Designing a minibinder against a halobacterial ArsR family transcriptional regulator

Target, an ArsR family transcriptional regulator from Halobacteria: MTTDHHESDVGSSLDAMFDVLSHRYRRRILVEVYRRTDRRRRSAFRVEAFSTRDELPEACRVRLHHVHLPKLAAAGFITWDRERGVVDRGPRFREIEPAIRLLHDNREKLPDDWL

Starting binder: MSRASLEVVKIRARLPTGELREVYEIEFYDGDIMEAGAKFPVDEPKEEVVELLEEVKEQLRGNPALAELAEAAIDVFRELSVEEAVRELRRRYQ

Structure prediction before any mutation:
């Protein structure tokens, strides 16, 4: 029981991690949250600030709000205040952070559609 | 301490073309929350940076203190080269 909670949470967190990482926009959101981690007091951002005018067409923005943000929030990797439109680190972000750090620090080595 | 602030960072970002470039990001904060930002390659013509910042200022119309910072940034980019403007904004606000 004691080790089961730890090991089960880690194993379940790994499966949840790969599931959220399966989509480019979720990877980009998590990298944005990670990039602001060293600036902890400024890790929160309004969803609209995440996009540039050429990066999020209306269809992509709809899926961001209806699919990607809910999925990341349900997994605990972000918090999402729908009323304020604000995203921040979630209670389980530290579990995915090593994977996000690897993606961020090695982006030159990654295929261009990964981030 | 003022709630409204501006910060300029240089990051590596992938453009929609797939090209990885050095970009400046001008970040507008209300307290700890980034309310808006402008990203542009470090070699972006300043006229394009001004146009982008005008859009950001419109985004910020509900936050007069941040809209004033966006207008100040616009004025700086109109008068100076991009590199000089970035240095000036950092001097004023960071």
């Amino acid at each position: 029981m004691t080790t089961d909670h730890h090991e089960s949470d880690v194993g379940s967190s790994l499966d949840a991690m790969f599931d959220v990482l399966s989509h480019r926009y979720r990877r980009r959101i998590l990298v944005e949250v990670y990039r602001r981690t060293d600036r902890r007091r400024r890790s929160a951002f309004r969803v609209e600030a995440f996009s540039t005018r050429d990066e999020l067409p209306e269809a992509c923005r709809v899926r961001l709000h209806h699919v990607h943000l809910p999925k990341l929030a349900a997994a605990g990797f972000i918090t999402w205040d729908r009323e304020r439109g604000v995203v921040d680190r979630g209670p389980r972000f530290r579990e995915i952070e090593p994977a996000i750090r690897l993606l961020h620090d090695n982006r030159e080595k990654l295929p261009d559609d990964w981030l | 301490m003022s709630r409204a602030s501006l910060e300029v960072v240089k990051i590596r970002a992938r453009l929609p073309t797939g090209e990885l470039r050095e970009v400046y990001e001008i970040e507008f904060y209300d307290g700890d929350i980034m309310e808006a930002g402008a990203k542009f390659p470090v070699d972006e013509p300043k006229e394009e940076v001004v146009e982008l910042l005008e859009e950001v200022k419109e985004q910020l119309r509900g936050n007069p203190a941040l809209a004033e910072l966006a207008e100040a940034a616009i004025d700086v980019f109109r008068e100076l080269s991009v590199e000089e403007a970035v240095r000036e904004l950092r001097r004023r606000y960071q």

All structures and outcomes here are computational predictions, assessed where the two proteins meet, rather than measurements.

1. Q: In the starting binder, E35 forms a salt bridge with target R46, while A13 and E48 graze target R107 and R53, respectively. What does A13→L/E35→R/E48→F do?

A: It is predicted to diminish binding sharply and is dropped. No reliable complex emerges. Placing arginine opposite target R46 may turn attraction into repulsion, though the other substitutions could contribute.

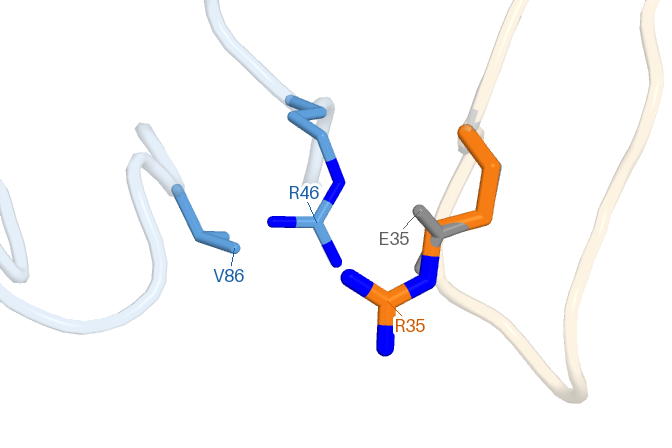
E35→R overlaid near target R46 and V86, with the old side chain gray, the new one orange and target residues blue. Each close-up shows one of several predicted models, with close polar atoms joined by dashes; the discussion ignores those that don't recur across predictions.

2. Q: Binder R14 hydrogen-bonds to the target's R107 backbone and touches its D112, while binder E35 pairs with target R46. How does R14→Y/E35→W fare?

A: Predicted binding is about unchanged, so the starting design stays. Y14 lies against target R107 and E108, hydrogen-bonding to the latter, and W35 rests on target R46. These contacts may offset the lost salt bridge and lost packing by binder L20.

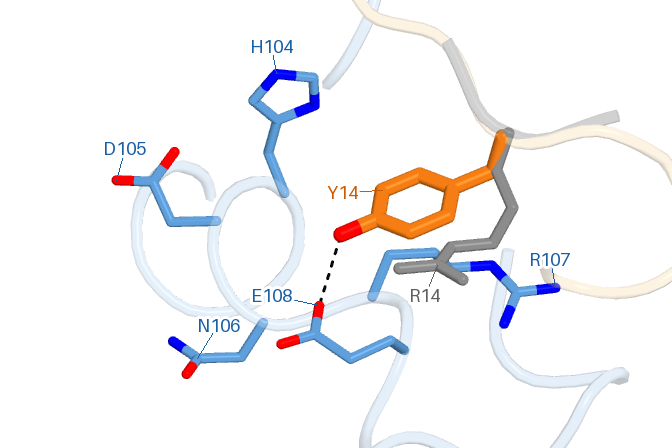
R14→Y overlaid near target H104 through E108.

3. Q: L20, on the binder's second strand, rests against target R107 and E108. What follows from L20→F?

A: This is predicted to boost binding and becomes the best design so far. F20 touches the same residues, and its broad ring probably covers their side-chain carbons better. Elsewhere, binder K39 gains a salt bridge with target D54, and binder Q59 meets target T52.

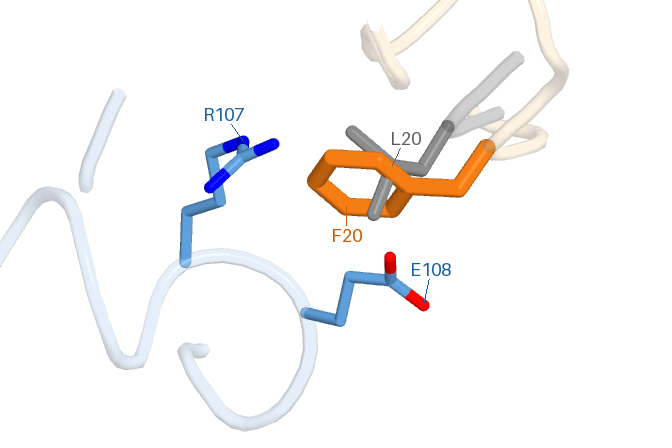
L20→F beside target R107 and E108.

4. Q: Binder loop residue P16 grazes target E55, and binder E35 still pairs with target R46. What about P16→K/E35→Y?

A: The pair is predicted to boost binding, and both are carried forward. K16 forms a salt bridge with target E55, while Y35 lies against target R46. The new charge pair and the ring against arginine could each help, but neither is tested alone.

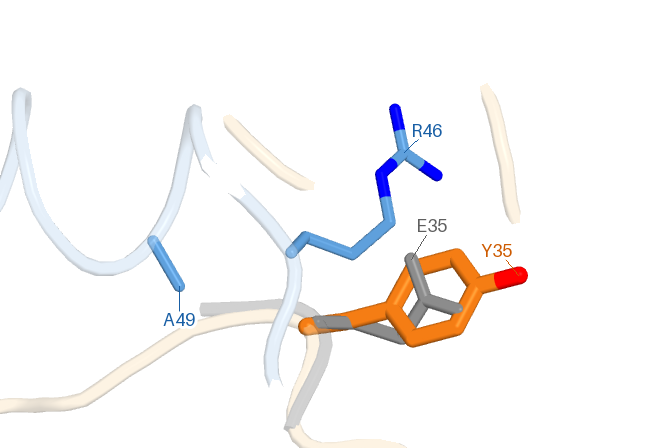
E35→Y beside target R46 and A49.

5. Q: Binder F20 covers target R107 and E108, and I33, on the binder's third strand, contacts target F45 and V86. What does F20→V/I33→D do?

A: It is predicted to diminish binding greatly and is discarded. The binder has no dependable placement. Aspartate likely suits the hydrophobic patch poorly, and valine offers less surface than phenylalanine.

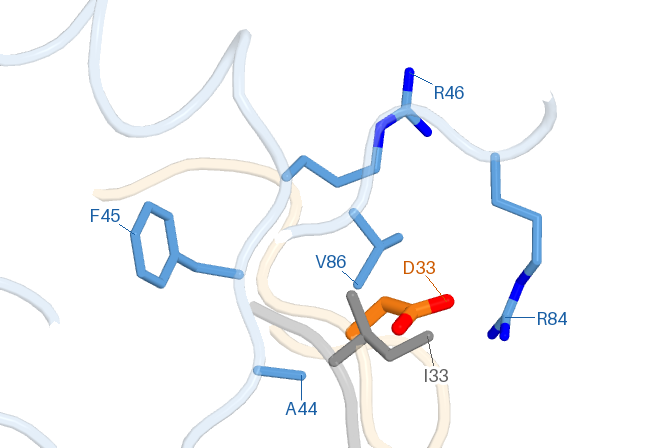
I33→D overlaid near target F45, R84 and V86.

6. Q: Binder E7 and R14 form salt bridges with target R42 and D112, respectively, and binder Q59 touches target T52. How does E7→K/R14→Q/Q59→P compare?

A: Binding is predicted to diminish steeply, so none is kept. With the complex uncertain, plausible causes include lysine facing arginine, a lost charge pair, and proline disturbing the binder's first helix.

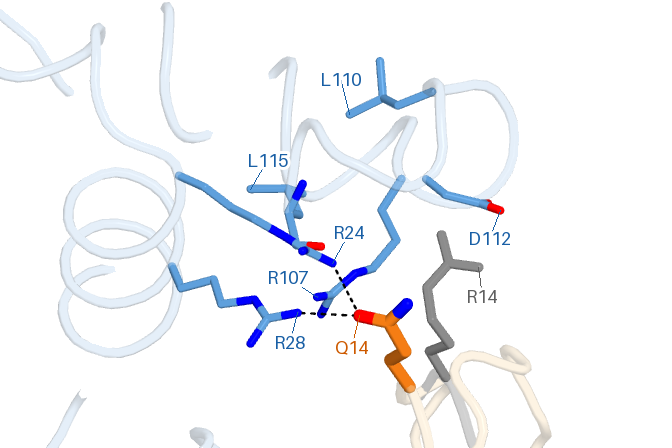
R14→Q near target R24, R107 and D112.

7. Q: Binder K16 pairs with target E55, Y35 rests on target R46, and G37 grazes target R53. What happens with K16→R/Y35→K/G37→A?

A: This design is predicted to diminish binding strongly and is set aside. R16 lacks the salt bridge and only brushes target R53, while A37 brushes target A49. K35 still touches target R46, where a positive charge is probably less welcome than a ring.

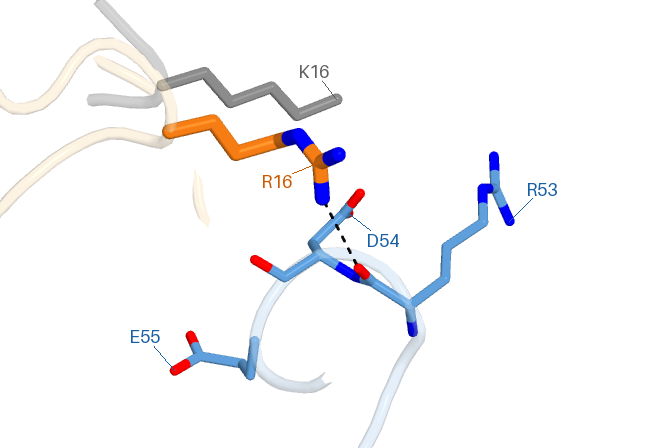
K16→R near target R53, D54 and E55.

8. Q: Binder E27 forms salt bridges with target R35, R36 and R39, while binder I11 and A36 skim target R35 and A49, respectively. What does I11→L/E27→R/A36→R bring?

A: The substitutions are predicted to diminish binding sharply and are dropped. The binder shifts, losing salt bridges elsewhere, although its new R36 hydrogen-bonds to the target's E48 backbone. Binder R27 sits near target R35, suggesting repulsion by this arginine cluster.

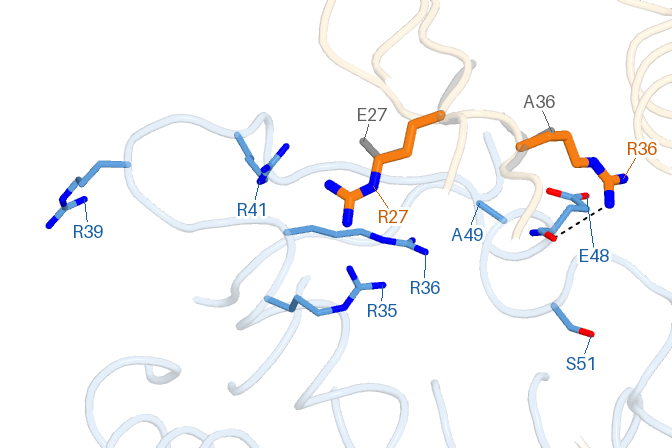
E27→R/A36→R near target R35, R36, R39 and E48.

9. Q: K39, on the binder's third strand, pairs with target D54 but also lies near the positive target R53. What is the effect of K39→A?

A: Alanine is predicted to diminish binding, so lysine stays. A39 makes no lasting target contact, suggesting that a long, basic side chain's contacts outweigh the nearby repulsion.

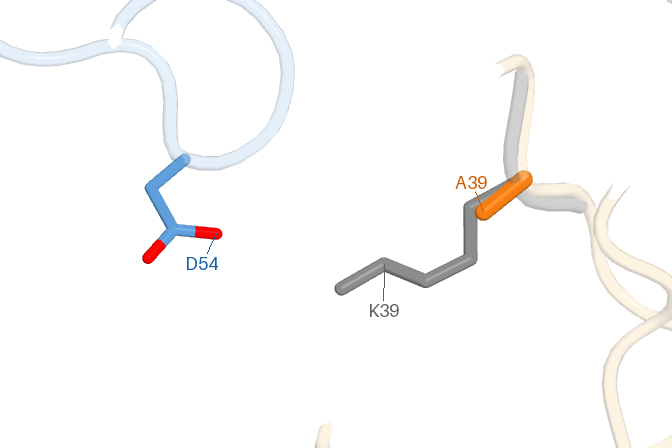
K39→A near target D54.

10. Q: Binder E27 engages target R35, R36 and R39, and binder I33 sits against target F45 and V86. How does E27→F/I33→K fare?

A: It is predicted to diminish binding greatly and is not retained. No convincing complex is found. Removing an acid from the arginine cluster and putting a charge on the hydrophobic patch could both hurt.

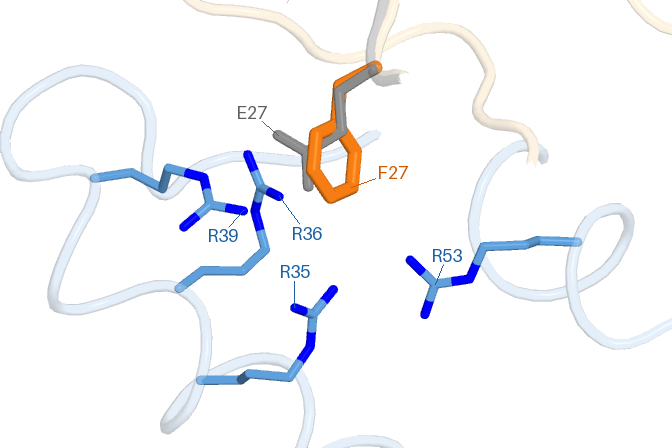
E27→F overlaid near target R35, R36, R39 and R53.

11. Q: In the binder, E25 pairs with target R35 and R53, D32 touches target R41 and R42, and Y35 touches target R46. What about E25→Q/D32→W/Y35→E?

A: Together they are predicted to diminish binding severely, and the best design so far stands. The binder's placement is unresolved. Losing acids beside target arginines may matter most, since earlier designs accommodate glutamate at binder position 35.

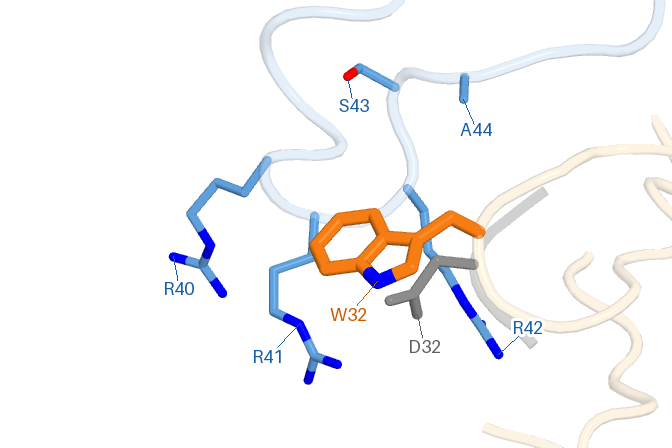
D32→W overlaid near target R40 through A44.

12. Q: Binder E7 pairs with target R42, and binder Y35 lies on target R46. What follows from E7→G/Y35→F?

A: Binding is predicted to diminish sharply, and both are discarded. No trustworthy arrangement emerges. Glycine removes a charge and may loosen the binder's first strand, but the missing tyrosine hydroxyl could also count.

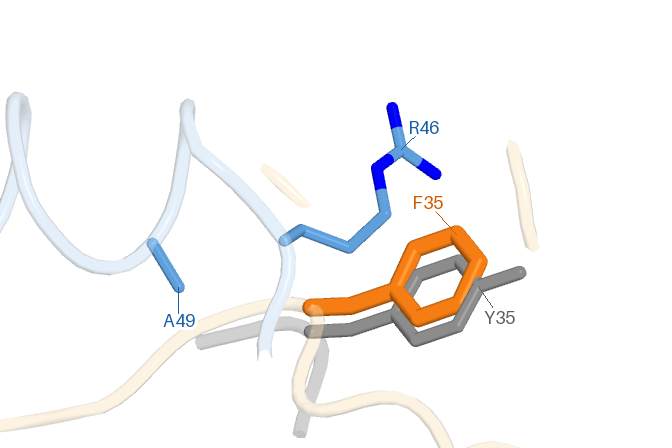
Y35→F overlaid near target R46 and A49.

13. Q: Binder E7 and K39 pair with target R42 and D54, respectively, while binder F20 covers target R107 and E108. What does E7→A/F20→M/K39→G do?

A: The combination is predicted to diminish binding greatly and is dropped. M20 keeps the same partners, but A7 and G39 make no stable contact. The binder shifts and its K16 loses target E55, perhaps because separate anchors vanish together.

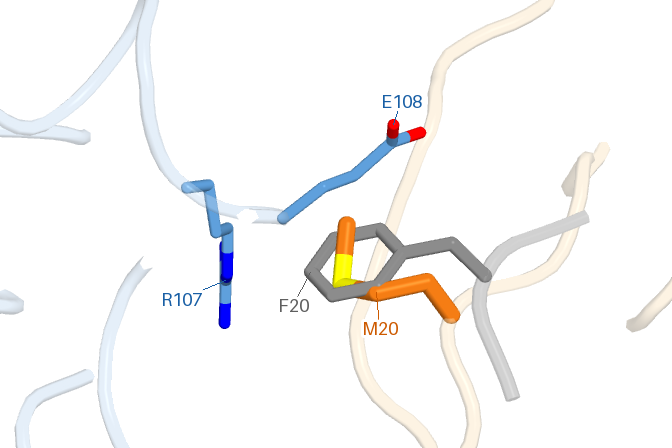
F20→M beside target R107 and E108.

14. Q: Binder T17 has no lasting target contact, Y29 hydrogen-bonds to target R36 and touches target R42, and K39 pairs with target D54. How does T17→S/Y29→L/K39→R compare?

A: It is predicted to boost binding and becomes the best design so far. S17 stays free, L29 grazes target R36 and S43, and binder R39 trades the salt bridge for packing against target R53, despite their like charges. Binder E7 loses target R42, while binder D32 gains a backbone hydrogen bond with target A44. Better strand pairing may explain the gain, but no single substitution can be credited.

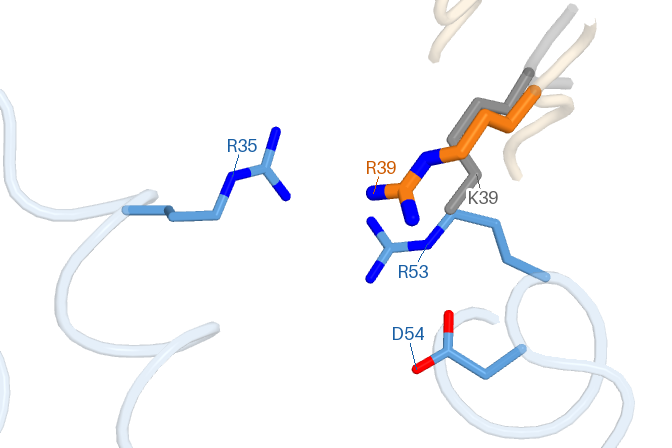
K39→R near target R35, R53 and D54.

15. Q: On the binder's third strand, A36 and G37 only brush target A49 and R53, respectively. What happens with A36→Y/G37→W?

A: The rings are predicted to diminish binding strongly and are not kept. Y36 takes over target T52 from binder Q59, and W37 touches target E32, F45, A49, F50 and R53. The added contacts do not explain the loss, though crowding is possible.

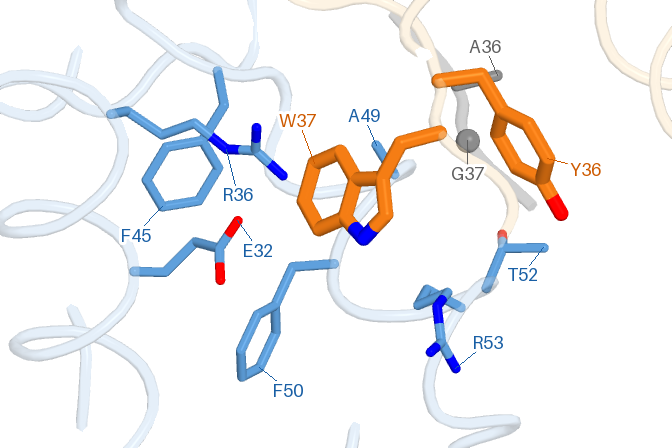
A36→Y/G37→W among target E32, F45, A49, F50, T52 and R53.

16. Q: Binder R12 makes a backbone hydrogen bond to target R107 and a salt bridge with target E108, while binder D32 bonds to target A44, backbone to backbone. What does R12→H/D32→N do?

A: Predicted binding holds about level, and neither is adopted. Both backbone bonds survive while the salt bridge disappears, suggesting that the backbone matters more than charge at these positions.

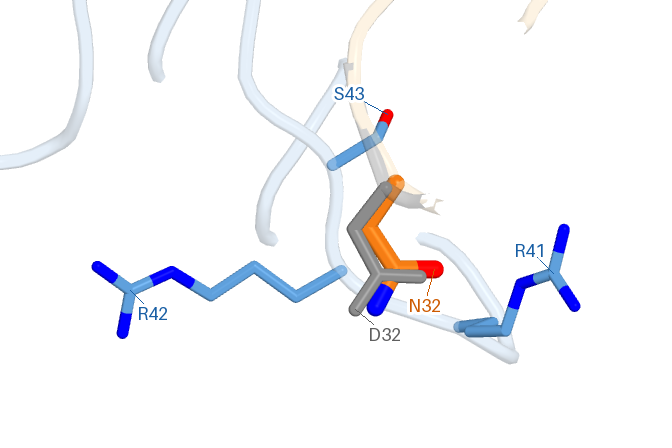
D32→N near target R41, R42 and S43.

17. Q: Binder F20 rests on target R107 and E108. What is the effect of F20→L?

A: Restoring leucine is predicted to diminish binding, so phenylalanine stays. L20 touches the same residues, which, as in design 3, suggests that the ring fits this surface better.

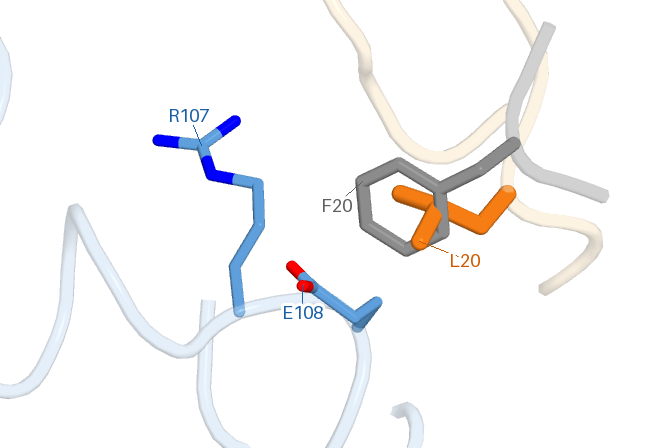
F20→L beside target R107 and E108.

The best overall is design 14, carrying P16→K/T17→S/L20→F/Y29→L/E35→Y/K39→R. Together these are predicted to boost binding greatly over the start, with a confidently modelled interface.

Final binder: MSRASLEVVKIRARLKSGEFREVYEIEFLDGDIMYAGARFPVDEPKEEVVELLEEVKEQLRGNPALAELAEAAIDVFRELSVEEAVRELRRRYQ

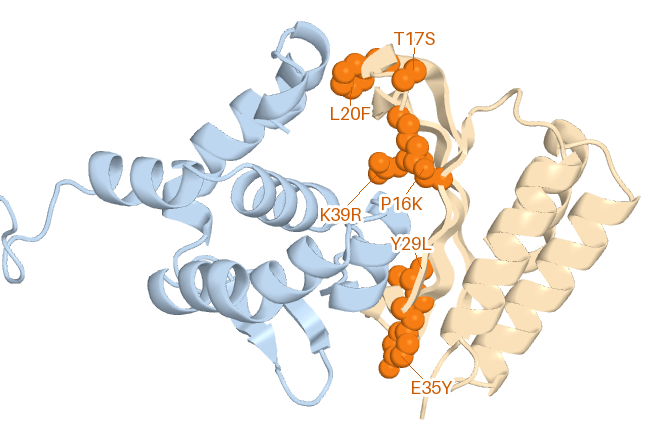
The final complex, with the target pale blue, the binder pale orange and side chains that differ from the start as orange spheres.

Against this target, the predictions favor a binder whose backbone at positions 32 and 34 pairs with the target strand at A44 and R46. Alongside, they favor hydrophobic I33 and M34 against target V86 and F45, and tyrosine at 35 against target R46. The clearest side-chain preference is phenylalanine over leucine at binder position 20, on target R107 and E108.

They also favor acids at binder positions 7, 25 and 27 facing the target's arginines, lysine at 16 for target E55, and a long, basic residue at 39 near target R53 and D54. They argue against removing or reversing those acids, charging position 33, placing positive charge at 35, shortening 39, or putting large rings at both 36 and 37. Only positions 20 and 39 are tested alone, so the other preferences are less certain.